The target is antitoxin CptB from Rhodospirillales.

Target sequence: MDIQRKRLLYRARHMGTNENDIFFGAFAEETLESLSKEQLDRFEKLLEINDPDLFLWVTGAKPVPPEHDCDILQMLRSYTLAQARR

Starting nanobody sequence: EVQLVESGGGLVKPGGSLRLSCAASGFSISTYIMAWFRQAPGKEREFVSAIMPDGDTYYARSVKGRFTISRDNAKNSLYLQMNSLRAEDTAVYYCAALDIRGKGDSDDDFDYWGQGTLVTVSS

Predicted structure:
């Protein structure tokens, strides 16, 4: 894994809430190596979101706002919390 | 205001050891990715090693097992212990820093760079 992917993995683990750190961190550990450069840019933009509802969107508890609905967010919604804790 | 100053370079025989230091000023290294790069004459600058804010370390294949990166946040300093040196390790070594929120397309897109310290491995 190159340095820019390692940088994003660190950010995914340090999002600022326990739930987001675990969920995004586990997703990033499993997935970042396989993402295209364009997908990495979209993932980084998701990591920048400061909305308190972000966890609810990615876990499926609330609908995704259209402005944030992208392939990476859909991949996150397919990812489960049980997988994040493994 | 921001500076990275490398030291500890010199002439050493093959099989020898050197310890490089990088003193940072104008920012705290504790929240940065800190790295060593090197550039031999006529070659592109290449990645040597990096240490993440959480302490995870990474090494280029050519130096793994021989070089050890470390840092001291209290002294705001980065180190590279180089053992079992070879002629191909001859290069100018650069200290570099990358903000976790920095943007870059390649491994050498770092925010701050030192001026370098020369390491010569020769009999």
């Amino acid at each position: 894994m190159d340095i820019q992917r390692k940088r994003l993995l660190y950010r995914a683990r340090h999002m600022g809430t326990n739930e987001n750190d675990i969920f995004f961190g586990a997703f990033a550990e499993e997935t970042l190596e396989s993402l295209s450069k364009e997908q990495l840019d979209r993932f980084e933009k998701l990591l920048e979101i400061n909305d308190p509802d972000l966890f609810l969107w990615v876990t499926g508890a609330k609908p995704v706002p259209p402005e944030h609905d992208c392939d990476i967010l859909q991949m996150l919604r397919s990812y489960t919390l049980a997988q994040a804790r493994r | 205001e921001v500076q990275l100053v490398e030291s500890g370079g010199g002439l050493v025989k093959p099989g020898g050891s050197l310890r490089l230091s990088c003193a940072a000023s104008g920012f705290s290294i504790s929240t940065y990715i800190m790295a060593w790069f090197r550039q031999a004459p006529g070659k592109e600058r290449e990645f040597v090693s990096a240490i993440m804010p959480d302490g995870d370390t990474y090494y280029a294949r050519s130096v793994k097992g021989r070089f050890t990166i470390s840092r001291d946040n209290a002294k705001n300093s980065l180190y590279l212990q180089m053992n079992s040196l070879r002629a191909e390790d001859t290069a100018v070594y650069y200290c570099a820093a990358l903000d976790i929120r920095g943007k870059g397309d390649s491994d050498d897109d770092f925010d701050y760079w030192g001026q370098g310290t020369l390491v010569t491995v020769s009999s």

All structures and binding outcomes here are computed predictions, and none has been measured.

## Mutant 1

Evaluate Asp54Leu in CDR2 of the starting nanobody: better binder, worse binder, or equivalent?

Result: A worse binder is predicted. The binder's Asp54 rests against target Tyr10, and with leucine there the model finds no reliable binding arrangement. A hydrophobic side chain might seem a natural partner for an aromatic ring, but this position appears to prefer the polar, negatively charged aspartate. The starting design remains the running best.

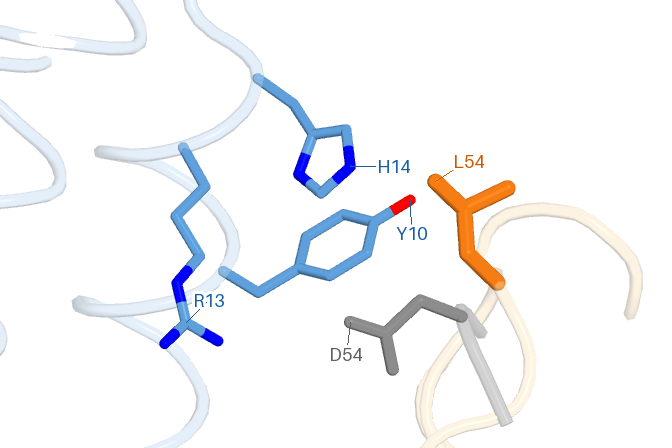
Asp54Leu near target Tyr10, Arg13 and His14, with the old side chain in gray, the new one in orange and the target's residues in blue. In every panel, a dashed line is a polar contact in that particular model; the text follows the consensus of the predictions, so the two can differ.

## Mutant 2

Does Ile33Asp/Tyr58Thr/Gly102Tyr favour or disfavour binding to the target?

Result: It is predicted to disfavour binding and is set aside. In the running best, Ile33 in CDR1 lies against target Arg7, Tyr58 in CDR2 meets target Lys6, and the backbone of Gly102 in CDR3 hydrogen-bonds to target Arg7. The mutant cannot be placed on the target with confidence. All three loops change together, so no single mutation can take the blame.

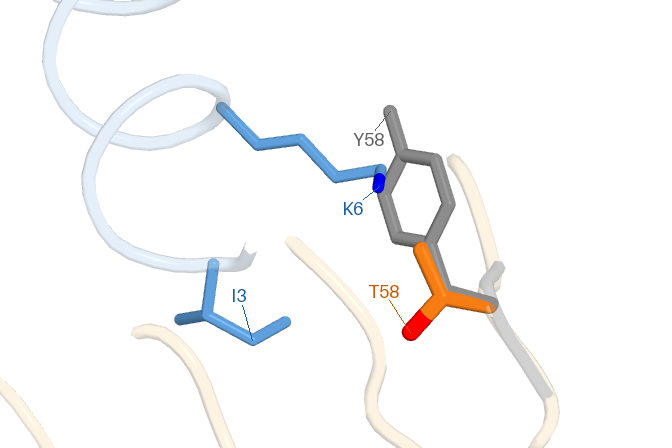
Tyr58Thr beside target Ile3 and Lys6, with the mutant laid onto the earlier design's pose.

## Mutant 3

Is it true that Asp105Glu in CDR3 would leave binding unaffected?

Result: Yes, predicted binding is essentially unaffected, and the running best stays. The binder's Asp105 engages target Lys37 through packing, a salt bridge and a backbone hydrogen bond. Glutamate keeps the charge but is one carbon longer, and it only grazes target Gln4 and Lys37. Since the old contacts fade at no clear cost, they probably contribute little.

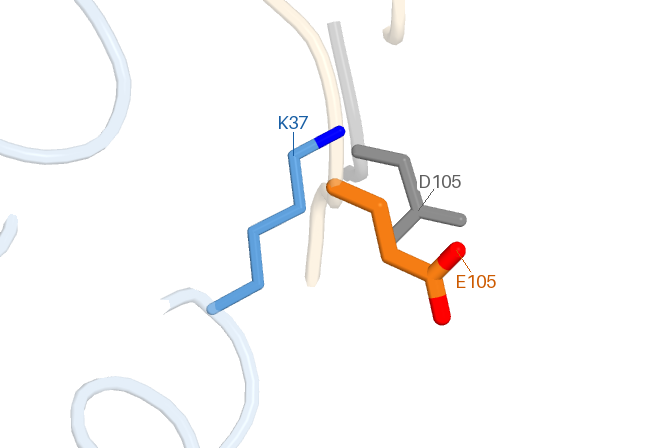
Asp105Glu next to target Lys37.

## Mutant 4

Which label fits Ile33Gln/Gly102Gln/Asp107Asn: beneficial, detrimental, or neutral?

Result: Detrimental, by prediction, so it is not kept. Asp107 in CDR3 touches target Ile3 and hydrogen-bonds to its backbone, but also sits near the like charge of target Asp2. Asparagine should remove that repulsion. However, the two glutamines replace binder residues that both engage target Arg7, which may outweigh any relief. No dependable complex emerges to test that reading.

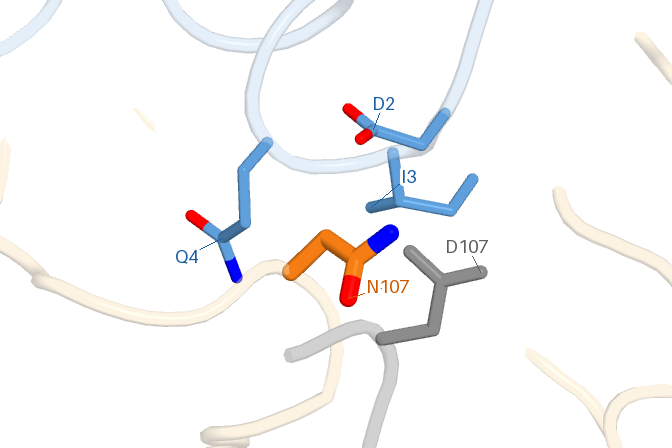
Asp107Asn near target Asp2, Ile3 and Gln4, with the mutant superimposed on the earlier design's pose.

## Mutant 5

What does Tyr58Phe/Lys103Gly/Phe110Leu do to complex formation?

Result: Complex formation is predicted to be disfavoured, and the running best stands. Lys103 in CDR3 forms salt bridges with target Glu44 and Glu48, though it lies near the positive target Arg11. Glycine cannot make those bridges and may loosen the loop. The binder also loses the hydroxyl of Tyr58 by target Lys6 and the ring of Phe110 on target Ile3. The mutant has no convincing bound structure, and the three effects cannot be separated.

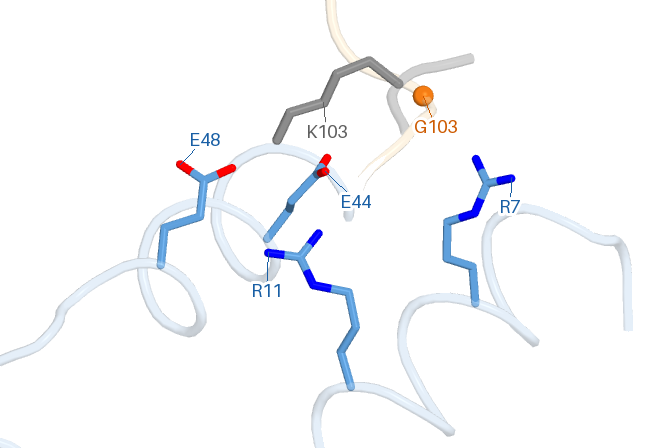
Lys103Gly among target Arg7, Arg11, Glu44 and Glu48.

## Mutant 6

Can I order Arg101Trp without worrying about losing binding?

Result: Yes, binding is expected to hold steady, though the mutation is not carried forward. Arg101 in CDR3 places a positive charge near target Arg11. Tryptophan removes it and lays a ring against target Arg11 and His14. Elsewhere, the binder's Asp107 loses its packing and hydrogen bond with target Ile3, along with its unfavourable closeness to target Asp2. The gains and losses may simply cancel.

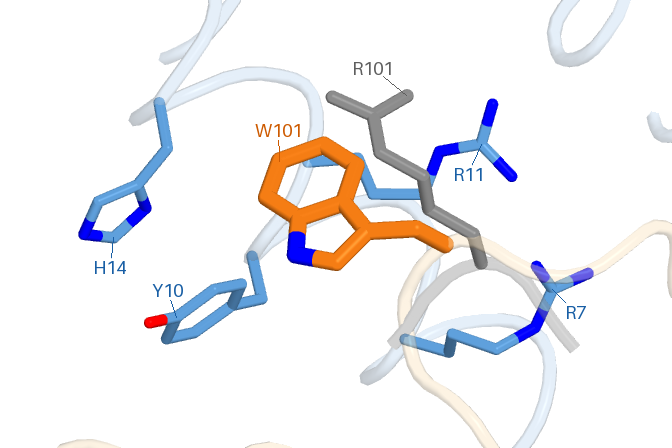
Arg101Trp with target Arg7, Tyr10, Arg11 and His14.

## Mutant 7

Evaluate Gly102Glu: better binder, worse binder, or equivalent?

Result: A worse binder in the model, so it is dropped. An acid might look attractive near target Arg7, but the binder's Gly102 bonds to that residue through its backbone, and the mutant finds no trustworthy fit. Glycine allows backbone shapes that other residues resist, and CDR3 may need one here. That would also fit the losses of the mutants carrying tyrosine or glutamine at this position.

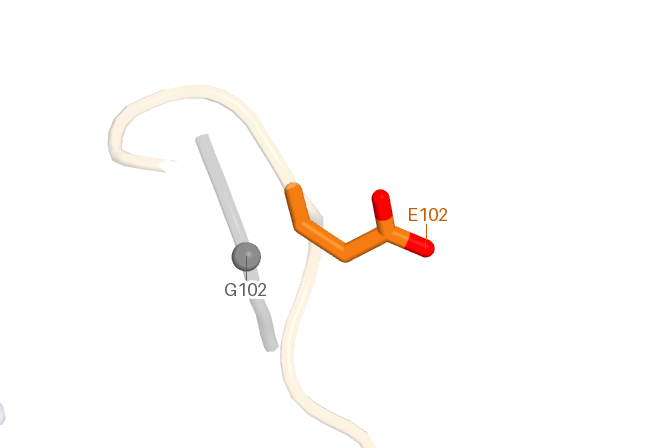
Gly102Glu, with no target residue close enough to be drawn.

## Mutant 8

Does Leu98Glu favour or disfavour binding to the target?

Result: It disfavours binding in the prediction, leaving the running best unchanged. Leu98, early in CDR3, leans on target Arg7, while the glutamate mutant has no well-defined position on the target. Opposite charges do not guarantee a salt bridge. A partly buried carboxylate must give up water, and here it may lack the geometry to repay that cost.

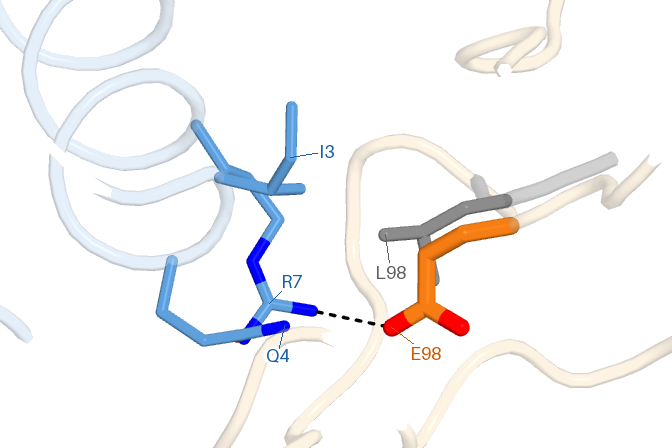
Leu98Glu near target Ile3, Gln4 and Arg7.

## Mutant 9

Is it true that Tyr58Asp/Leu98His/Ile100Leu would leave binding unaffected?

Result: No, binding is predicted to drop, and the mutant is discarded. The binder's Tyr58 and Leu98 contact target Lys6 and Arg7 respectively, while its Ile100 touches target Tyr10 and makes a backbone hydrogen bond to target Arg7. Two packing residues become more polar and the third changes its branching. Poorer packing is plausible, but the modelled complex is too uncertain to locate the cause.

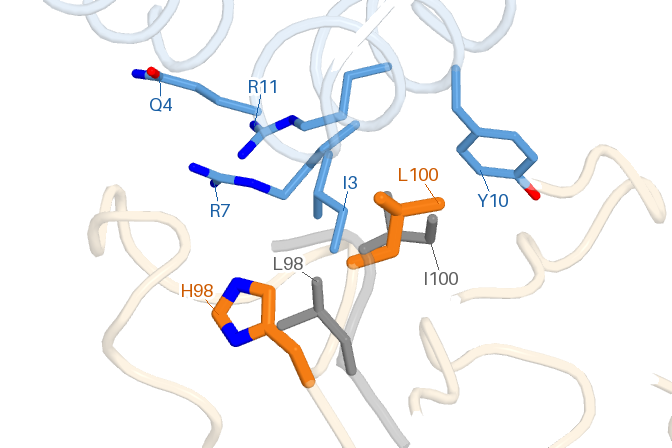
Ile100Leu and Leu98His with target Ile3, Gln4, Arg7, Tyr10 and Arg11.

## Mutant 10

Which label fits Tyr58Leu/Arg101Tyr/Asp107Ile: beneficial, detrimental, or neutral?

Result: Beneficial, by prediction, and this mutant becomes the running best. The binder's Leu58 sits against target Asp2 and Ile3, whereas tyrosine met target Lys6. Its Tyr101 packs against target Arg11, replacing a like-charge pairing. Its Ile107 makes no steady contact, giving up target Ile3 but ending the repulsion with target Asp2.

The effects spread. The binder's Asp56 gains packing and a salt bridge with target Lys6, and its Gly104 gains a backbone hydrogen bond to target Arg7. In exchange, binder Leu98 leaves target Arg7, and binder Ile100 and Ser106 lose their backbone hydrogen bonds to target Arg7 and Gln4. Removing two repulsions may help, but no mutation is isolated, and removing the charge at 101 alone with tryptophan gives no predicted gain.

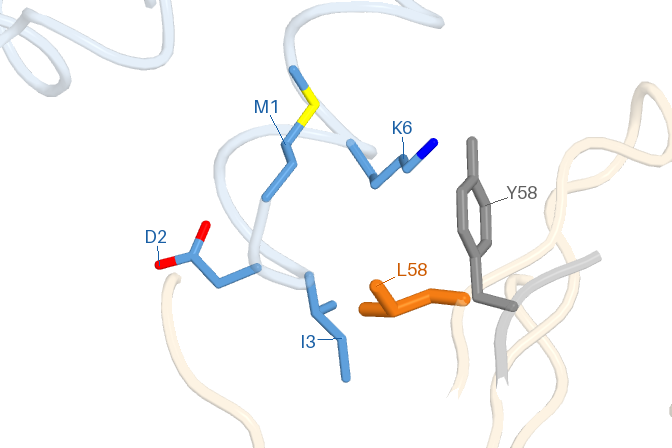
Tyr58Leu beside target Met1, Asp2, Ile3 and Lys6.

## Mutant 11

What does Gly104Tyr, added to the new running best, do to complex formation?

Result: Complex formation is predicted to be favoured, and the mutation is carried forward. Gly104 in CDR3 offers only a backbone hydrogen bond to target Arg7. Tyrosine trades it for packing across target Ile3, Gln4 and Arg7, neighbours on one face of a helix, while the binder's Asp105 loses contact with target Gln4. The broad ring probably fills available space. Unlike Gly102, this glycine can give way to a large side chain.

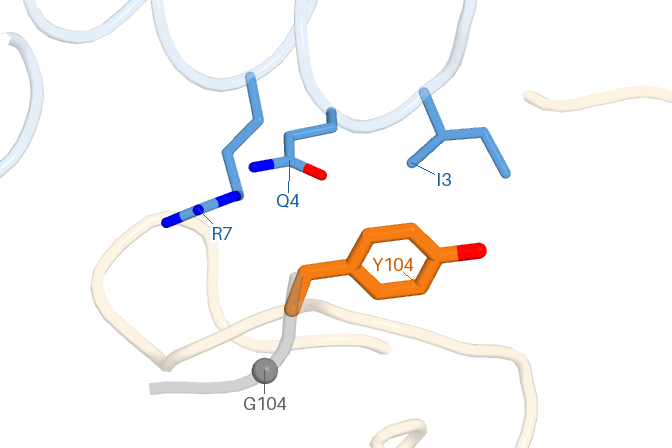
Gly104Tyr with target Ile3, Gln4 and Arg7.

## Mutant 12

Can I order Ile100Pro without worrying about losing binding?

Result: Yes, binding is expected to improve, and the mutation joins the running best. Ile100 in CDR3 lies against target Arg7 and Tyr10. Proline keeps the Tyr10 contact and restores the backbone hydrogen bond to Arg7. The binder's Leu58 now also reaches target Lys6, and its Tyr101 reaches target Tyr10. Proline's ring restricts the backbone, which may hold the loop with its carbonyl facing the arginine.

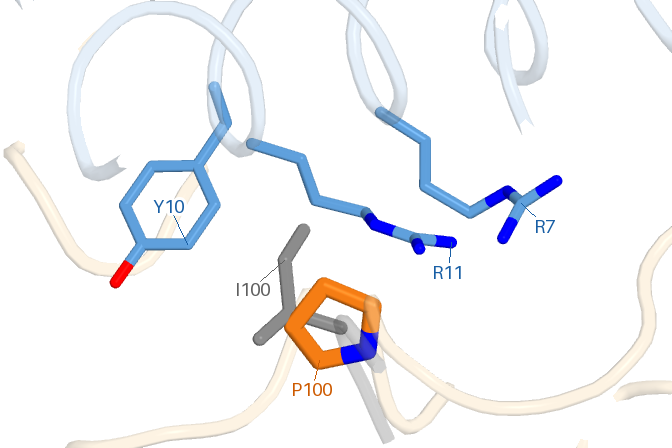
Ile100Pro near target Arg7, Tyr10 and Arg11.

## Mutant 13

Evaluate Pro53Tyr: better binder, worse binder, or equivalent?

Result: A far worse binder is predicted, so proline stays. Pro53 in CDR2 sits against target Tyr10, and the mutant yields no credible docking. Proline's compact ring pairs well with aromatic side chains and stiffens a loop. Tyrosine may be too bulky for this spot, or may let CDR2 lose its shape.

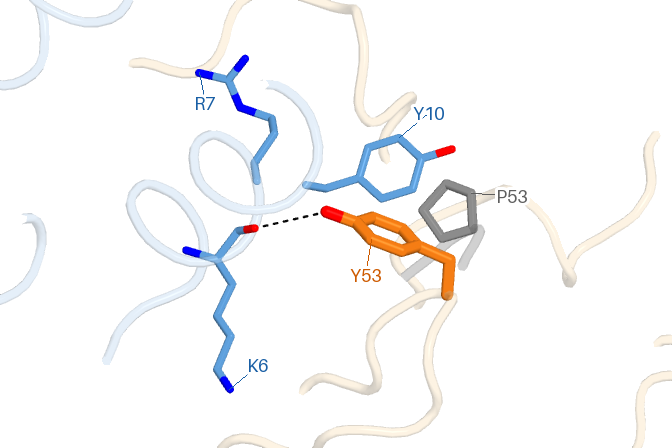
Pro53Tyr beside target Lys6, Arg7 and Tyr10.

## Mutant 14

Does Asp54Leu favour or disfavour binding when made in the current running best?

Result: It is predicted to disfavour binding strongly and is again rejected. The binder's Asp54 now packs against both Tyr10 and His14 of the target, whereas leucine only brushes them. A new hydrogen bond from binder Tyr101 to the backbone of target His14 does not compensate. Losses in two backgrounds suggest that aspartate's shape or charge suits this polar patch.

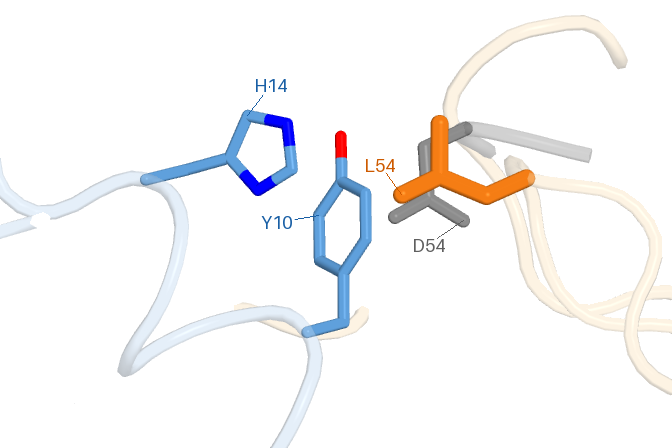
Asp54Leu next to target Tyr10 and His14.

## Mutant 15

Is it true that Leu58Phe would leave binding unaffected?

Result: Yes, computed binding is about the same, and leucine is retained. Both side chains touch target Asp2, Ile3 and Lys6. Nearby in CDR2, Met52 gains contact with target Tyr10 while Asp56 loses its packing against target Lys6. Position 58 seems to accept either an aliphatic or an aromatic hydrophobic surface.

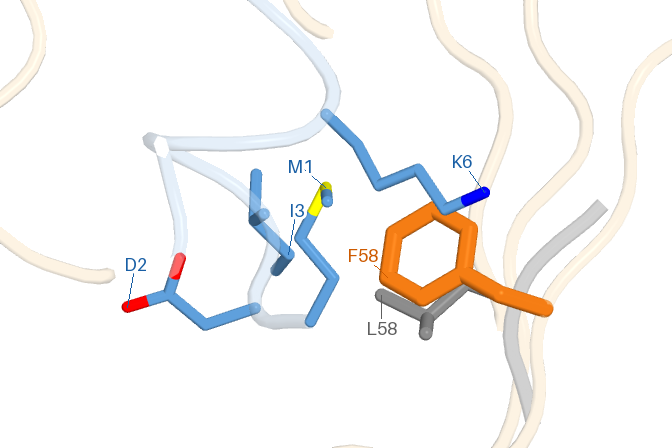
Leu58Phe with target Met1, Asp2, Ile3 and Lys6.

## Mutant 16

Which label fits Ile33Asp on its own: beneficial, detrimental, or neutral?

Result: Strongly detrimental, by prediction, so isoleucine stays. The binder's Ile33 rests on target Arg7, and with aspartate no reliable complex is found. Arginine has a hydrocarbon stem and a flat head that can both pack against nonpolar groups, and that seems to matter more here than charge pairing. The earlier mutants carrying aspartate or glutamine at 33 fit this view.

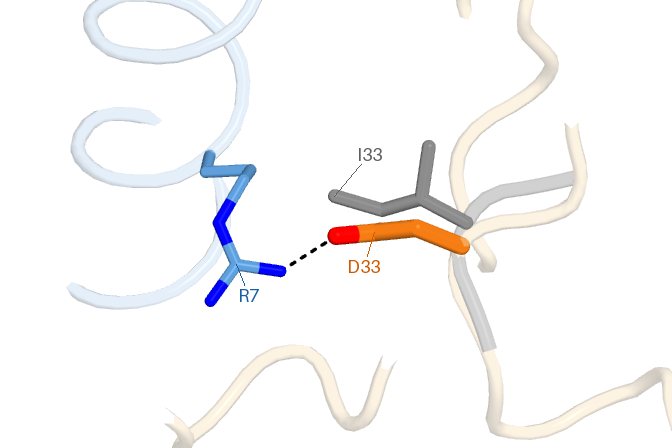
Ile33Asp beside target Arg7.

## Mutant 17

What does Pro53Ala/Pro100Ala/Asp105Gly do to complex formation?

Result: Complex formation is predicted to be heavily disfavoured, and the running best stands. Both binder prolines contact target Tyr10, and Pro100 also hydrogen-bonds to target Arg7. The binder's Asp105 forms a salt bridge with target Lys37 but lies near the like charge of target Asp41. The mutant's placement is uncertain. Each mutation adds backbone freedom, so floppier loops are a plausible cause, though the individual shares are unknown.

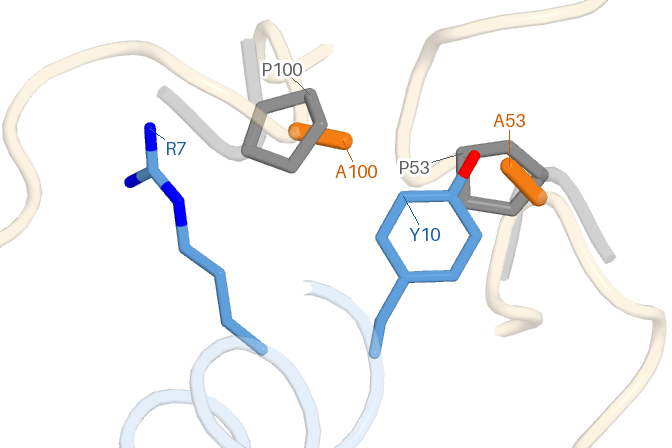
Pro100Ala and Pro53Ala with target Arg7 and Tyr10.

## The overall best

The best design is mutant 12, which carries Tyr58Leu/Ile100Pro/Arg101Tyr/Gly104Tyr/Asp107Ile. Its predicted binding is far better than that of the start, and its interface is modelled with moderate confidence.

Final sequence: EVQLVESGGGLVKPGGSLRLSCAASGFSISTYIMAWFRQAPGKEREFVSAIMPDGDTLYARSVKGRFTISRDNAKNSLYLQMNSLRAEDTAVYYCAALDPYGKYDSIDDFDYWGQGTLVTVSS

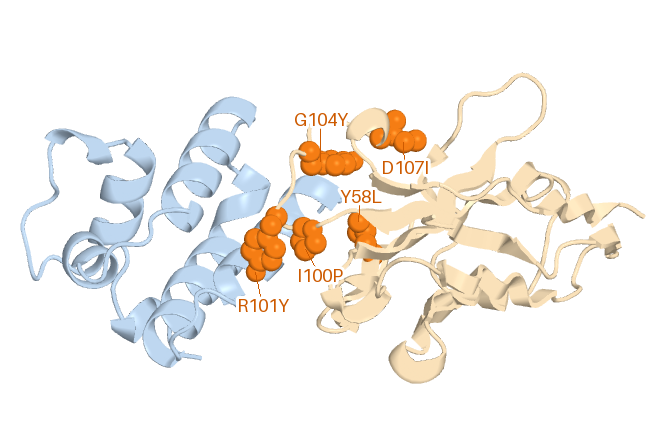
The whole final complex, with the target in pale blue, the binder in pale orange and the side chains that differ from the start as orange spheres.

## What CptB wants from a binder

The predictions favour a binder that covers the target helix running through Ile3, Lys6, Arg7, Tyr10 and Arg11. Around target Ile3, they favour hydrophobic and aromatic side chains: the binder's framework Phe47, its Tyr104 and Phe110, and leucine or phenylalanine at 58. Target Arg7 is held by packing from binder Ile33 and Tyr104 and by backbone hydrogen bonds from Pro100 and Gly102. Target Tyr10 is surrounded by binder Pro53, Asp54, Pro100 and Tyr101, the last of which also covers target Arg11.

Although this helix is rich in positive charge, acids appear to suit only particular binder positions. Asp54 is preferred over leucine, and Asp56 forms salt bridges with target Lys6 and Arg13, while the bridge from Asp105 to target Lys37 seems less important. The predictions argue against acids at binder positions 33, 98 and 102, against replacing Pro53 or Gly102, and against loosening several loop positions at once.